Pairing a minibinder with the strands of an avian galectin

An exposed beta strand poses a problem of alignment. Its backbone offers hydrogen bonds, but a partner can take them only if the side chains on both sides also fit together. This site on an avian galectin comprised strands near both ends of the chain and a short loop, with nonpolar and charged residues side by side. All structures and binding effects described here were computed, not measured.

Target sequence: LGTFEMFNLDWKVGGTMKIKGHISENADRFAINLGCKSSDLALHFNPRFNESVIVCNSLCSDNWQQEQRDKHFSFHKGSTVKIIIEFLGDKFLVKLPDGHEVEFPNRHGYDKISYLNIHGGFKVTSFKVE

Starting minibinder, 84 residues: MPEPDVYIVIEVKDGRPSVDLLSEKEAEERDLDNSIVIRYTGEPPEDDVTLTFSHEGITVTISVEYLLSELELLLEEEEEEEEE

A model of the two together, with the target as the first chain:
Amino acid sequence: LGTFEMFNLDWKVGGTMKIKGHISENADRFAINLGCKSSDLALHFNPRFNESVIVCNSLCSDNWQQEQRDKHFSFHKGSTVKIIIEFLGDKFLVKLPDGHEVEFPNRHGYDKISYLNIHGGFKVTSFKVE
Amino acid sequence: MPEPDVYIVIEVKDGRPSVDLLSEKEAEERDLDNSIVIRYTGEPPEDDVTLTFSHEGITVTISVEYLLSELELLLEEEEEEEEE
């Protein structure tokens, strides 16, 4: 399983992030994490194949906050997918390949995202930040 | 054979973009505070992988296949330095 990590990113409110990747044939789960460092995440976006659920959370000083669960699960192992994330200021909007959208509040008032990692059964093949 | 971490360092200064490919040794010795740093761990991609960033009105597009070619050259330079 590969890891894709970015530091010192300057992704501001109003921006769009587009991520393409390949989901491994035997994926259990993968995560897209956005924040200021690995211990402090504004958005943890975590599709779980073994639970058929998308889990979202925030992380504050290594402490996970309240989970948000979305049972609309349309990811498939072994597929290539494009995920679009909008940084709207008061929330993030994650657009899924089938047109479903997941909203998650910007609980801690980030005005920019400077850290990203993607791990688990997801291999990044294209990344774009506008 | 373990694959090394790949460090892609991007800086836009005074409207001028630069992209460097660093080994782990070079990344440990360099001041990266003012650079966007990508640490990529995994097998080399079979297809061309494109990374696109927009910063301060400048769009930088990076081909991973091109950067892997630069990494090979970088490793050759380290071997020559070690022989000296």

At the start, V37, R39 and T41 in the binder's third strand made backbone hydrogen bonds with target F7, E5 and T3. In and just beyond its fourth strand, T50 paired with target F127, and T52 with target F127 and V129. Each trial mutated the best binder so far, called the reference, and was compared with it.

Trial 1 changed R to Y at position 39, E to R at position 43 and L to V at position 51. Predicted affinity fell sharply relative to the reference. Binder R39 had formed a salt bridge with target E5 and rested against F7, while binder L51 had covered target F4. Loop position 43 had no lasting contact. The variant could not be placed reliably, so any loss of charge pairing or packing was only an inference.

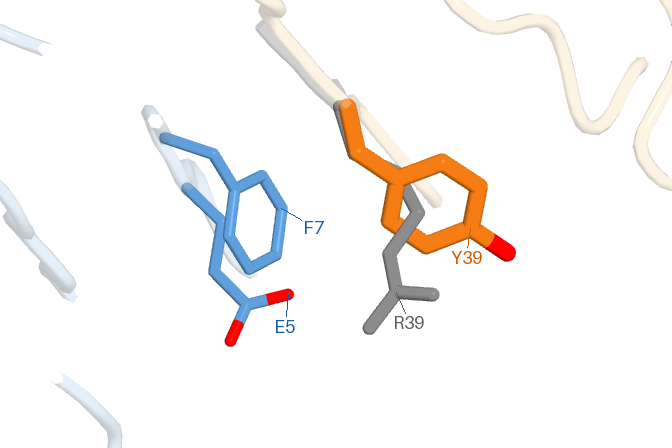
R to Y at position 39, with the old side chain gray, the new one orange and target E5 and F7 blue. These views use one predicted model apiece and draw its polar contacts as dashes; the text goes by what most predictions agree on, which may be fewer bonds.

Trial 2 changed I to L at position 36 and V to Y at position 49. Essentially no change in binding was predicted, and the reference stayed. On the third strand, L36 turned glancing contacts into packing against target M6 and L9. On the fourth, Y49 kept target T125, reached K123 and hydrogen-bonded to the V124 backbone. Binder T50 lost its pairing with target F127, perhaps offsetting these gains.

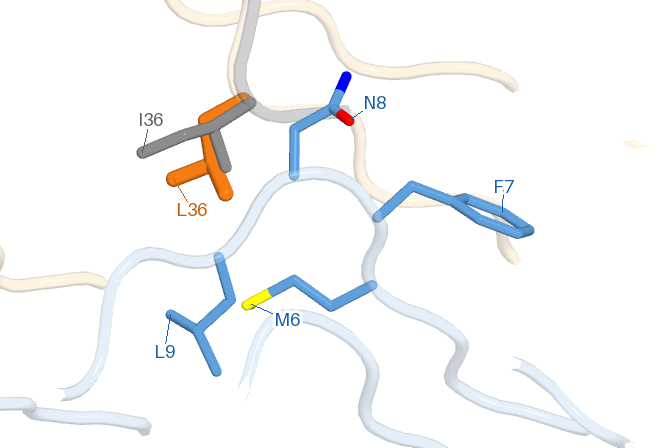
I to L at position 36, beside target M6, F7, N8 and L9.

Trial 3 changed R to F at position 39 and S to F at position 54. Modelled affinity declined steeply, and no dependable binding arrangement emerged. Phenylalanine could not replace arginine's salt bridge to target E5, although added bulk at loop position 54, which had only grazed target V129, may also have mattered.

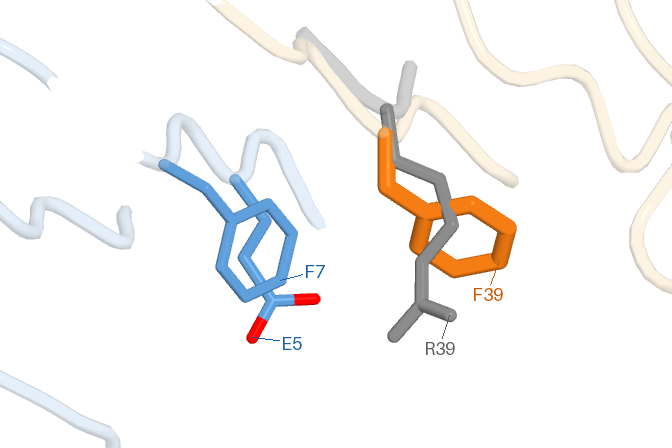
R to F at position 39, with target E5 and F7.

Trial 4 changed R to K at position 39, L to K at position 51 and H to S at position 55. Predicted affinity fell far below the reference, and the binder's placement was uncertain. Lysine kept a positive charge for target E5 but lacked arginine's broad hydrogen-bonding group. At position 51, it put a charge where leucine had met target F4, another plausible cost. Binder H55 had merely brushed target D10.

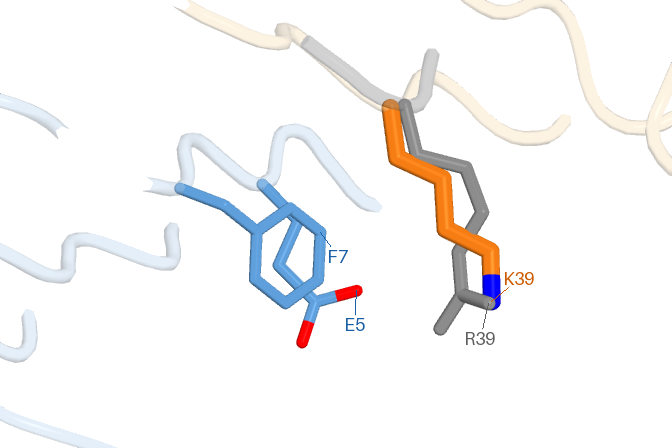
R to K at position 39, with target E5 and F7.

Trial 5 changed L to F at position 32, D to M at position 33 and Y to H at position 40. The computed change in binding was a decrease, with no trustworthy complex to inspect. In the binder's loop, L32 had made a backbone hydrogen bond to target N8, which binder D33 scarcely touched. Binder Y40 had leaned on target F4, where the smaller, more polar histidine may have fitted less well.

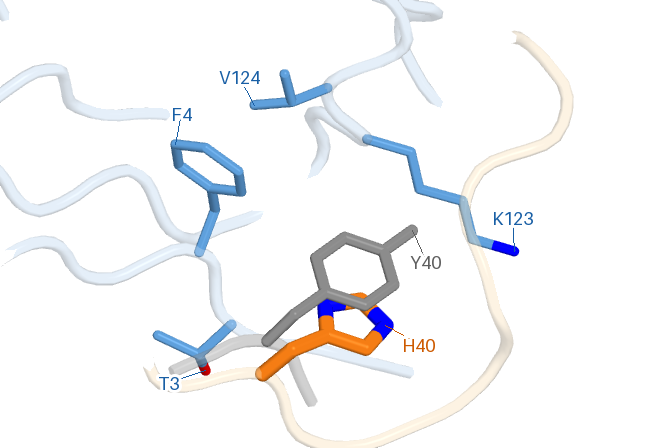
Y to H at position 40, with target T3, F4, K123 and V124.

Trial 6 changed V to I at position 49, S to N at position 54 and E to N at position 84. Predicted affinity improved, and all three mutations entered the reference. Their contacts gave little explanation: position 49 still lay against target T125, position 54 still grazed target V129, and position 84 remained unengaged. Nearby, packing against target F127 passed from binder F53 to L51.

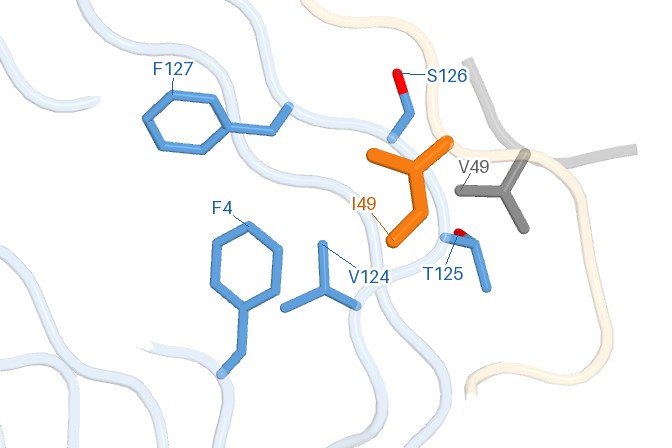
V to I at position 49, with target F4 and V124 through F127.

Trial 7 changed L to I at position 32 and Y to F at position 40. Computed affinity stayed about level, so neither was kept. Both positions retained their interactions, with target N8 and F4 respectively, and binder T41 added a hydrogen bond to the target T3 backbone. The tyrosine hydroxyl therefore appeared dispensable.

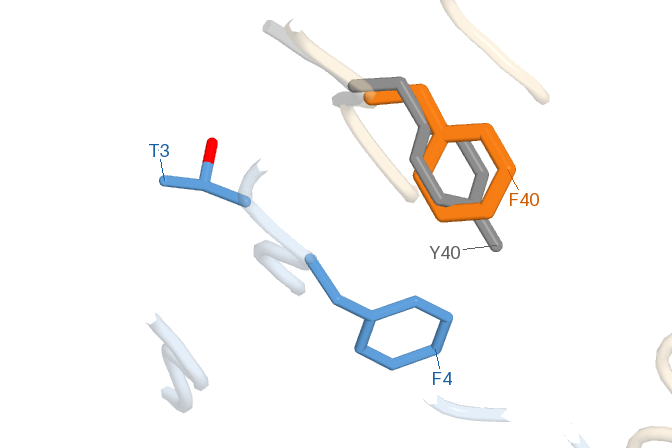
Y to F at position 40, beside target T3 and F4.

Trial 8 changed F to V at position 53 and L to D at position 68. An increase in binding was predicted, making this the reference. Binder F53 had by now only skimmed target V129, whereas V53 nestled against target F127 and V129, suggesting that a compact side chain suited this loop. Binder T50 gained backbone pairing with target T125, while binder L51 left target F127. Position 68, in the second helix, had no steady contact either way, but its contribution was not isolated.

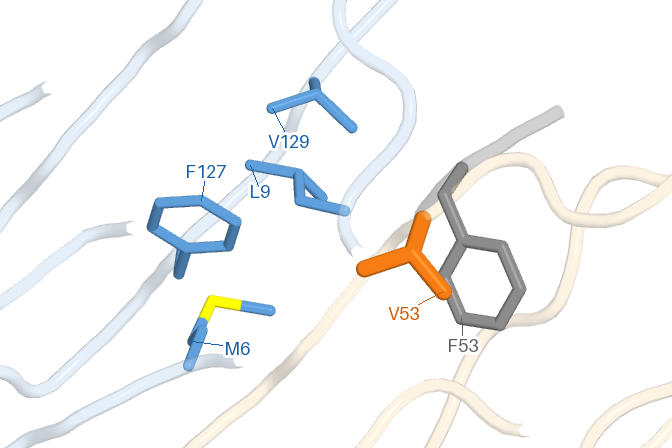
F to V at position 53, with target M6, L9, F127 and V129.

Trial 9 changed I to Y at position 38 and R to E at position 39. Modelled affinity declined greatly. The binder sat differently, losing position 38's packing against target F4 and M6 and position 39's hold on target E5 and F7. Glutamate probably repelled target E5, and tyrosine may have been too large for the space isoleucine had filled.

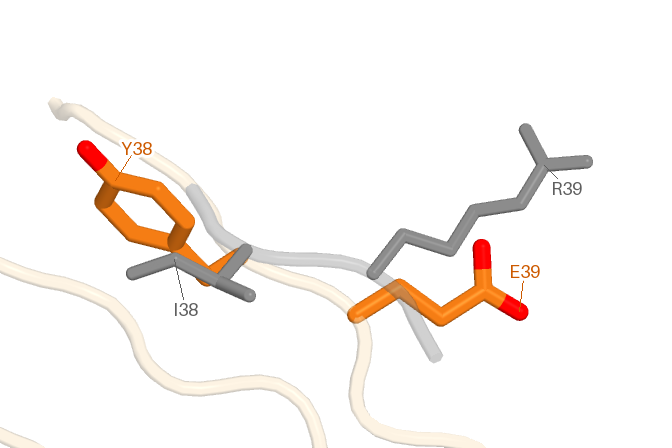
I to Y at position 38 and R to E at position 39, with the old binder overlaid on the new pose.

Trial 10 changed G to R at position 42, D to P at position 47 and T to I at position 50. Predicted affinity stayed roughly level, and the reference was retained. Binder P47 fitted more closely against target T125, but position 42 lost a faint contact with target G2, and binder R39 came off target F7. Binder I50 preserved threonine's pairing with target T125 and F127, which used only backbone atoms.

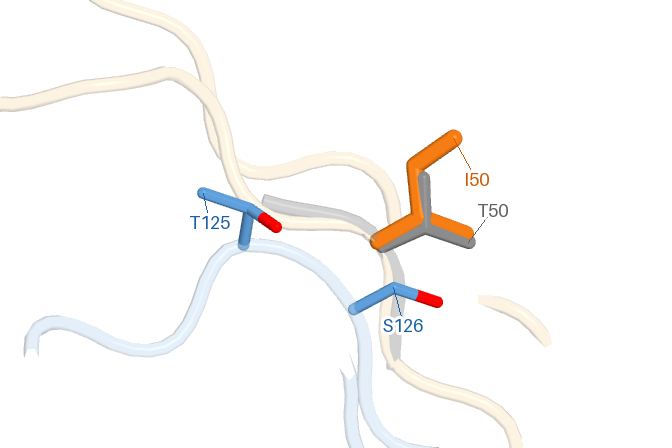
T to I at position 50, beside target T125 and S126.

Trial 11 changed D to R at position 33, Y to L at position 40 and L to K at position 51. The predicted change in binding was a large decrease, and the new contacts could not be established. Binder D33 had only brushed target N8, but binder Y40 and L51 had both pressed against target F4. Removing a ring and adding a charge there plausibly disrupted a nonpolar cluster.

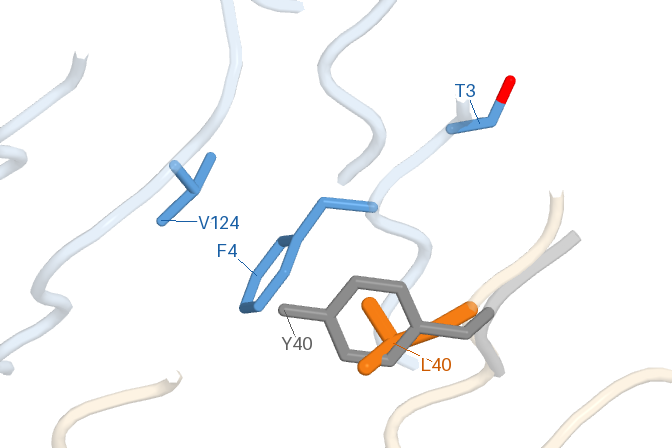
Y to L at position 40, with target T3, F4 and V124.

Trial 12 changed I to L at position 36, T to I at position 50 and H to E at position 55. Predicted affinity improved greatly, and this variant became the reference. The binder shifted, moving position 50's backbone pairing from target T125 and F127 to F127 and V129, with its side chain against target K128. Binder L36 settled on target L9, and the previously unengaged position 55 grazed target D10.

Elsewhere, binder D33 and E43 gained backbone hydrogen bonds to target N8 and K123, and binder P45 replaced I49 against target T125. Binder L51 moved from target F4 to F127 and V129, and binder R39 left target F7. The new strand alignment probably underlay the gain, but no single mutation could be credited. Those at positions 36 and 50 had each appeared earlier in combinations with no predicted benefit.

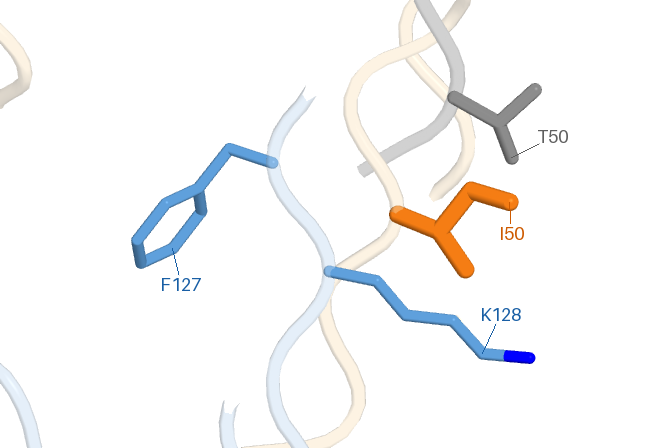
T to I at position 50, with target F127 and K128 and the old binder overlaid on the new pose.

Trial 13 changed E to Q at position 43, I to D at position 50 and L to W at position 51. Computed affinity fell steeply against the reference. The binder moved, and these positions lost their hold on target K123 and F127 through V129. Binder D33 and E46 also released target N8 and T125. Aspartate's poor fit to strands and tryptophan's bulk were both possible causes.

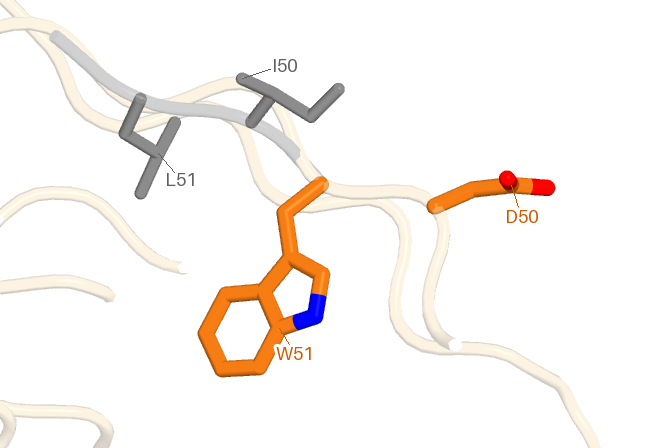
I to D at position 50 and L to W at position 51, with the old binder overlaid on the new pose.

Trial 14 changed Y to L at position 40, T to D at position 41 and E to D at position 82. A large decrease in binding was predicted. Binder L40 met target F4, which Y40 now hardly reached. Binder D41 kept its backbone pairing with target T3 and lay against it, but lacked threonine's additional hydrogen bond. Binder E43 lost its bond to target K123, and helix position 82 stayed out of contact. These modest differences did not fully explain the drop.

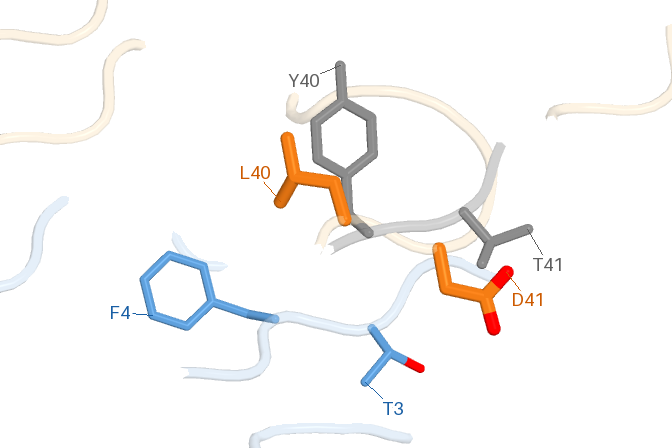
Y to L at position 40 and T to D at position 41, with target T3 and F4 and the old binder overlaid on the new pose.

Trial 15 changed R to N at position 39, I to F at position 50 and L to D at position 51. Modelled affinity declined sharply, leaving no credible placement. Asparagine could not supply the salt bridge to target E5, and aspartate was presumably a poor neighbour for target F127 and V129. The effect of replacing the isoleucine beside target K128 could not be separated.

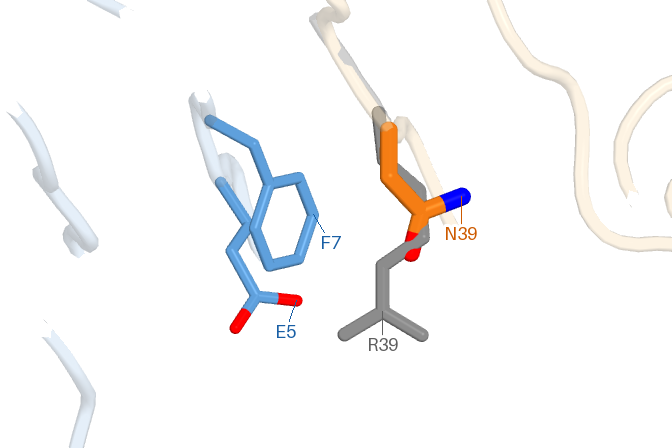
R to N at position 39, with target E5 and F7.

Trial 16 changed E to Q at position 43, I to F at position 50 and V to K at position 53. Predicted affinity fell far below the reference. The binder shifted and all three positions disengaged. New contacts from binder V60 and I62 to target F127 and F4 evidently did not compensate. Binder V53 had been tucked among target L9, D10, W11, V129 and E130, where a long, charged lysine may not have fitted.

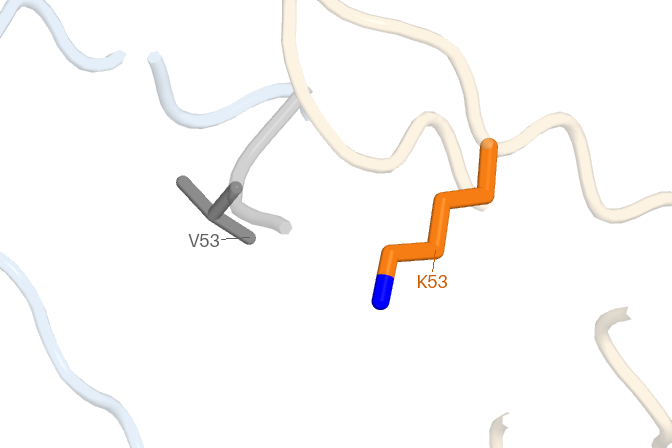
V to K at position 53, with the old binder overlaid on the new pose.

The best design came from trial 12 and was predicted to bind far better than the start, through a confidently modelled interface. It carried I49, N54 and N84 from trial 6, V53 and D68 from trial 8, and L36, I50 and E55 from trial 12.

Final sequence: MPEPDVYIVIEVKDGRPSVDLLSEKEAEERDLDNSLVIRYTGEPPEDDIILTVNEEGITVTISVEYLDSELELLLEEEEEEEEN

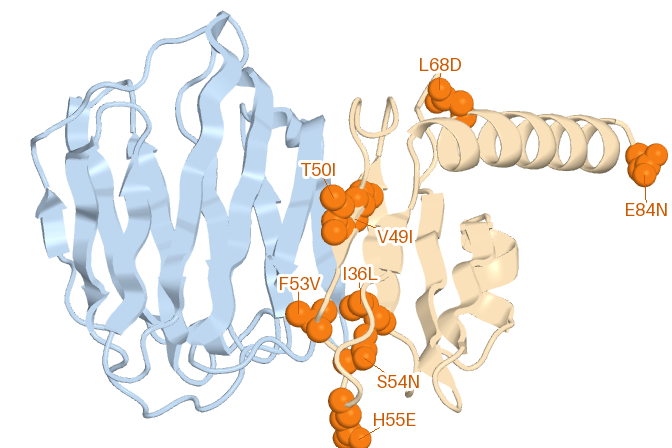
The final complex, with the target pale blue, the binder pale orange and side chains that differ from the start as orange spheres.

The predictions favored a binder that paired its backbone with both target segments. Binder V37, R39 and T41 followed target F7, E5 and T3, while binder E46, D47, I50 and T52 followed target T125, F127 and V129. Binder positions 32, 33 and 35 added backbone bonds to target N8. The favored side chains were arginine at position 39 for target E5, threonine at 41 for target T3, and aliphatic groups for packing: L36 against target L9, I38 against target F4 and M6, I50 against target K128, L51 against target F127 and V129, and a compact V53 between the target's loop and V129.

The predictions disfavored every variant that replaced binder R39 or L51, or put histidine or leucine at position 40, where phenylalanine was tolerated. They also argued against aromatic bulk at positions 38 and 50, aspartate at 41 and 50, and lysine at 53. Because these mutations all came in combinations, each caution remained an inference.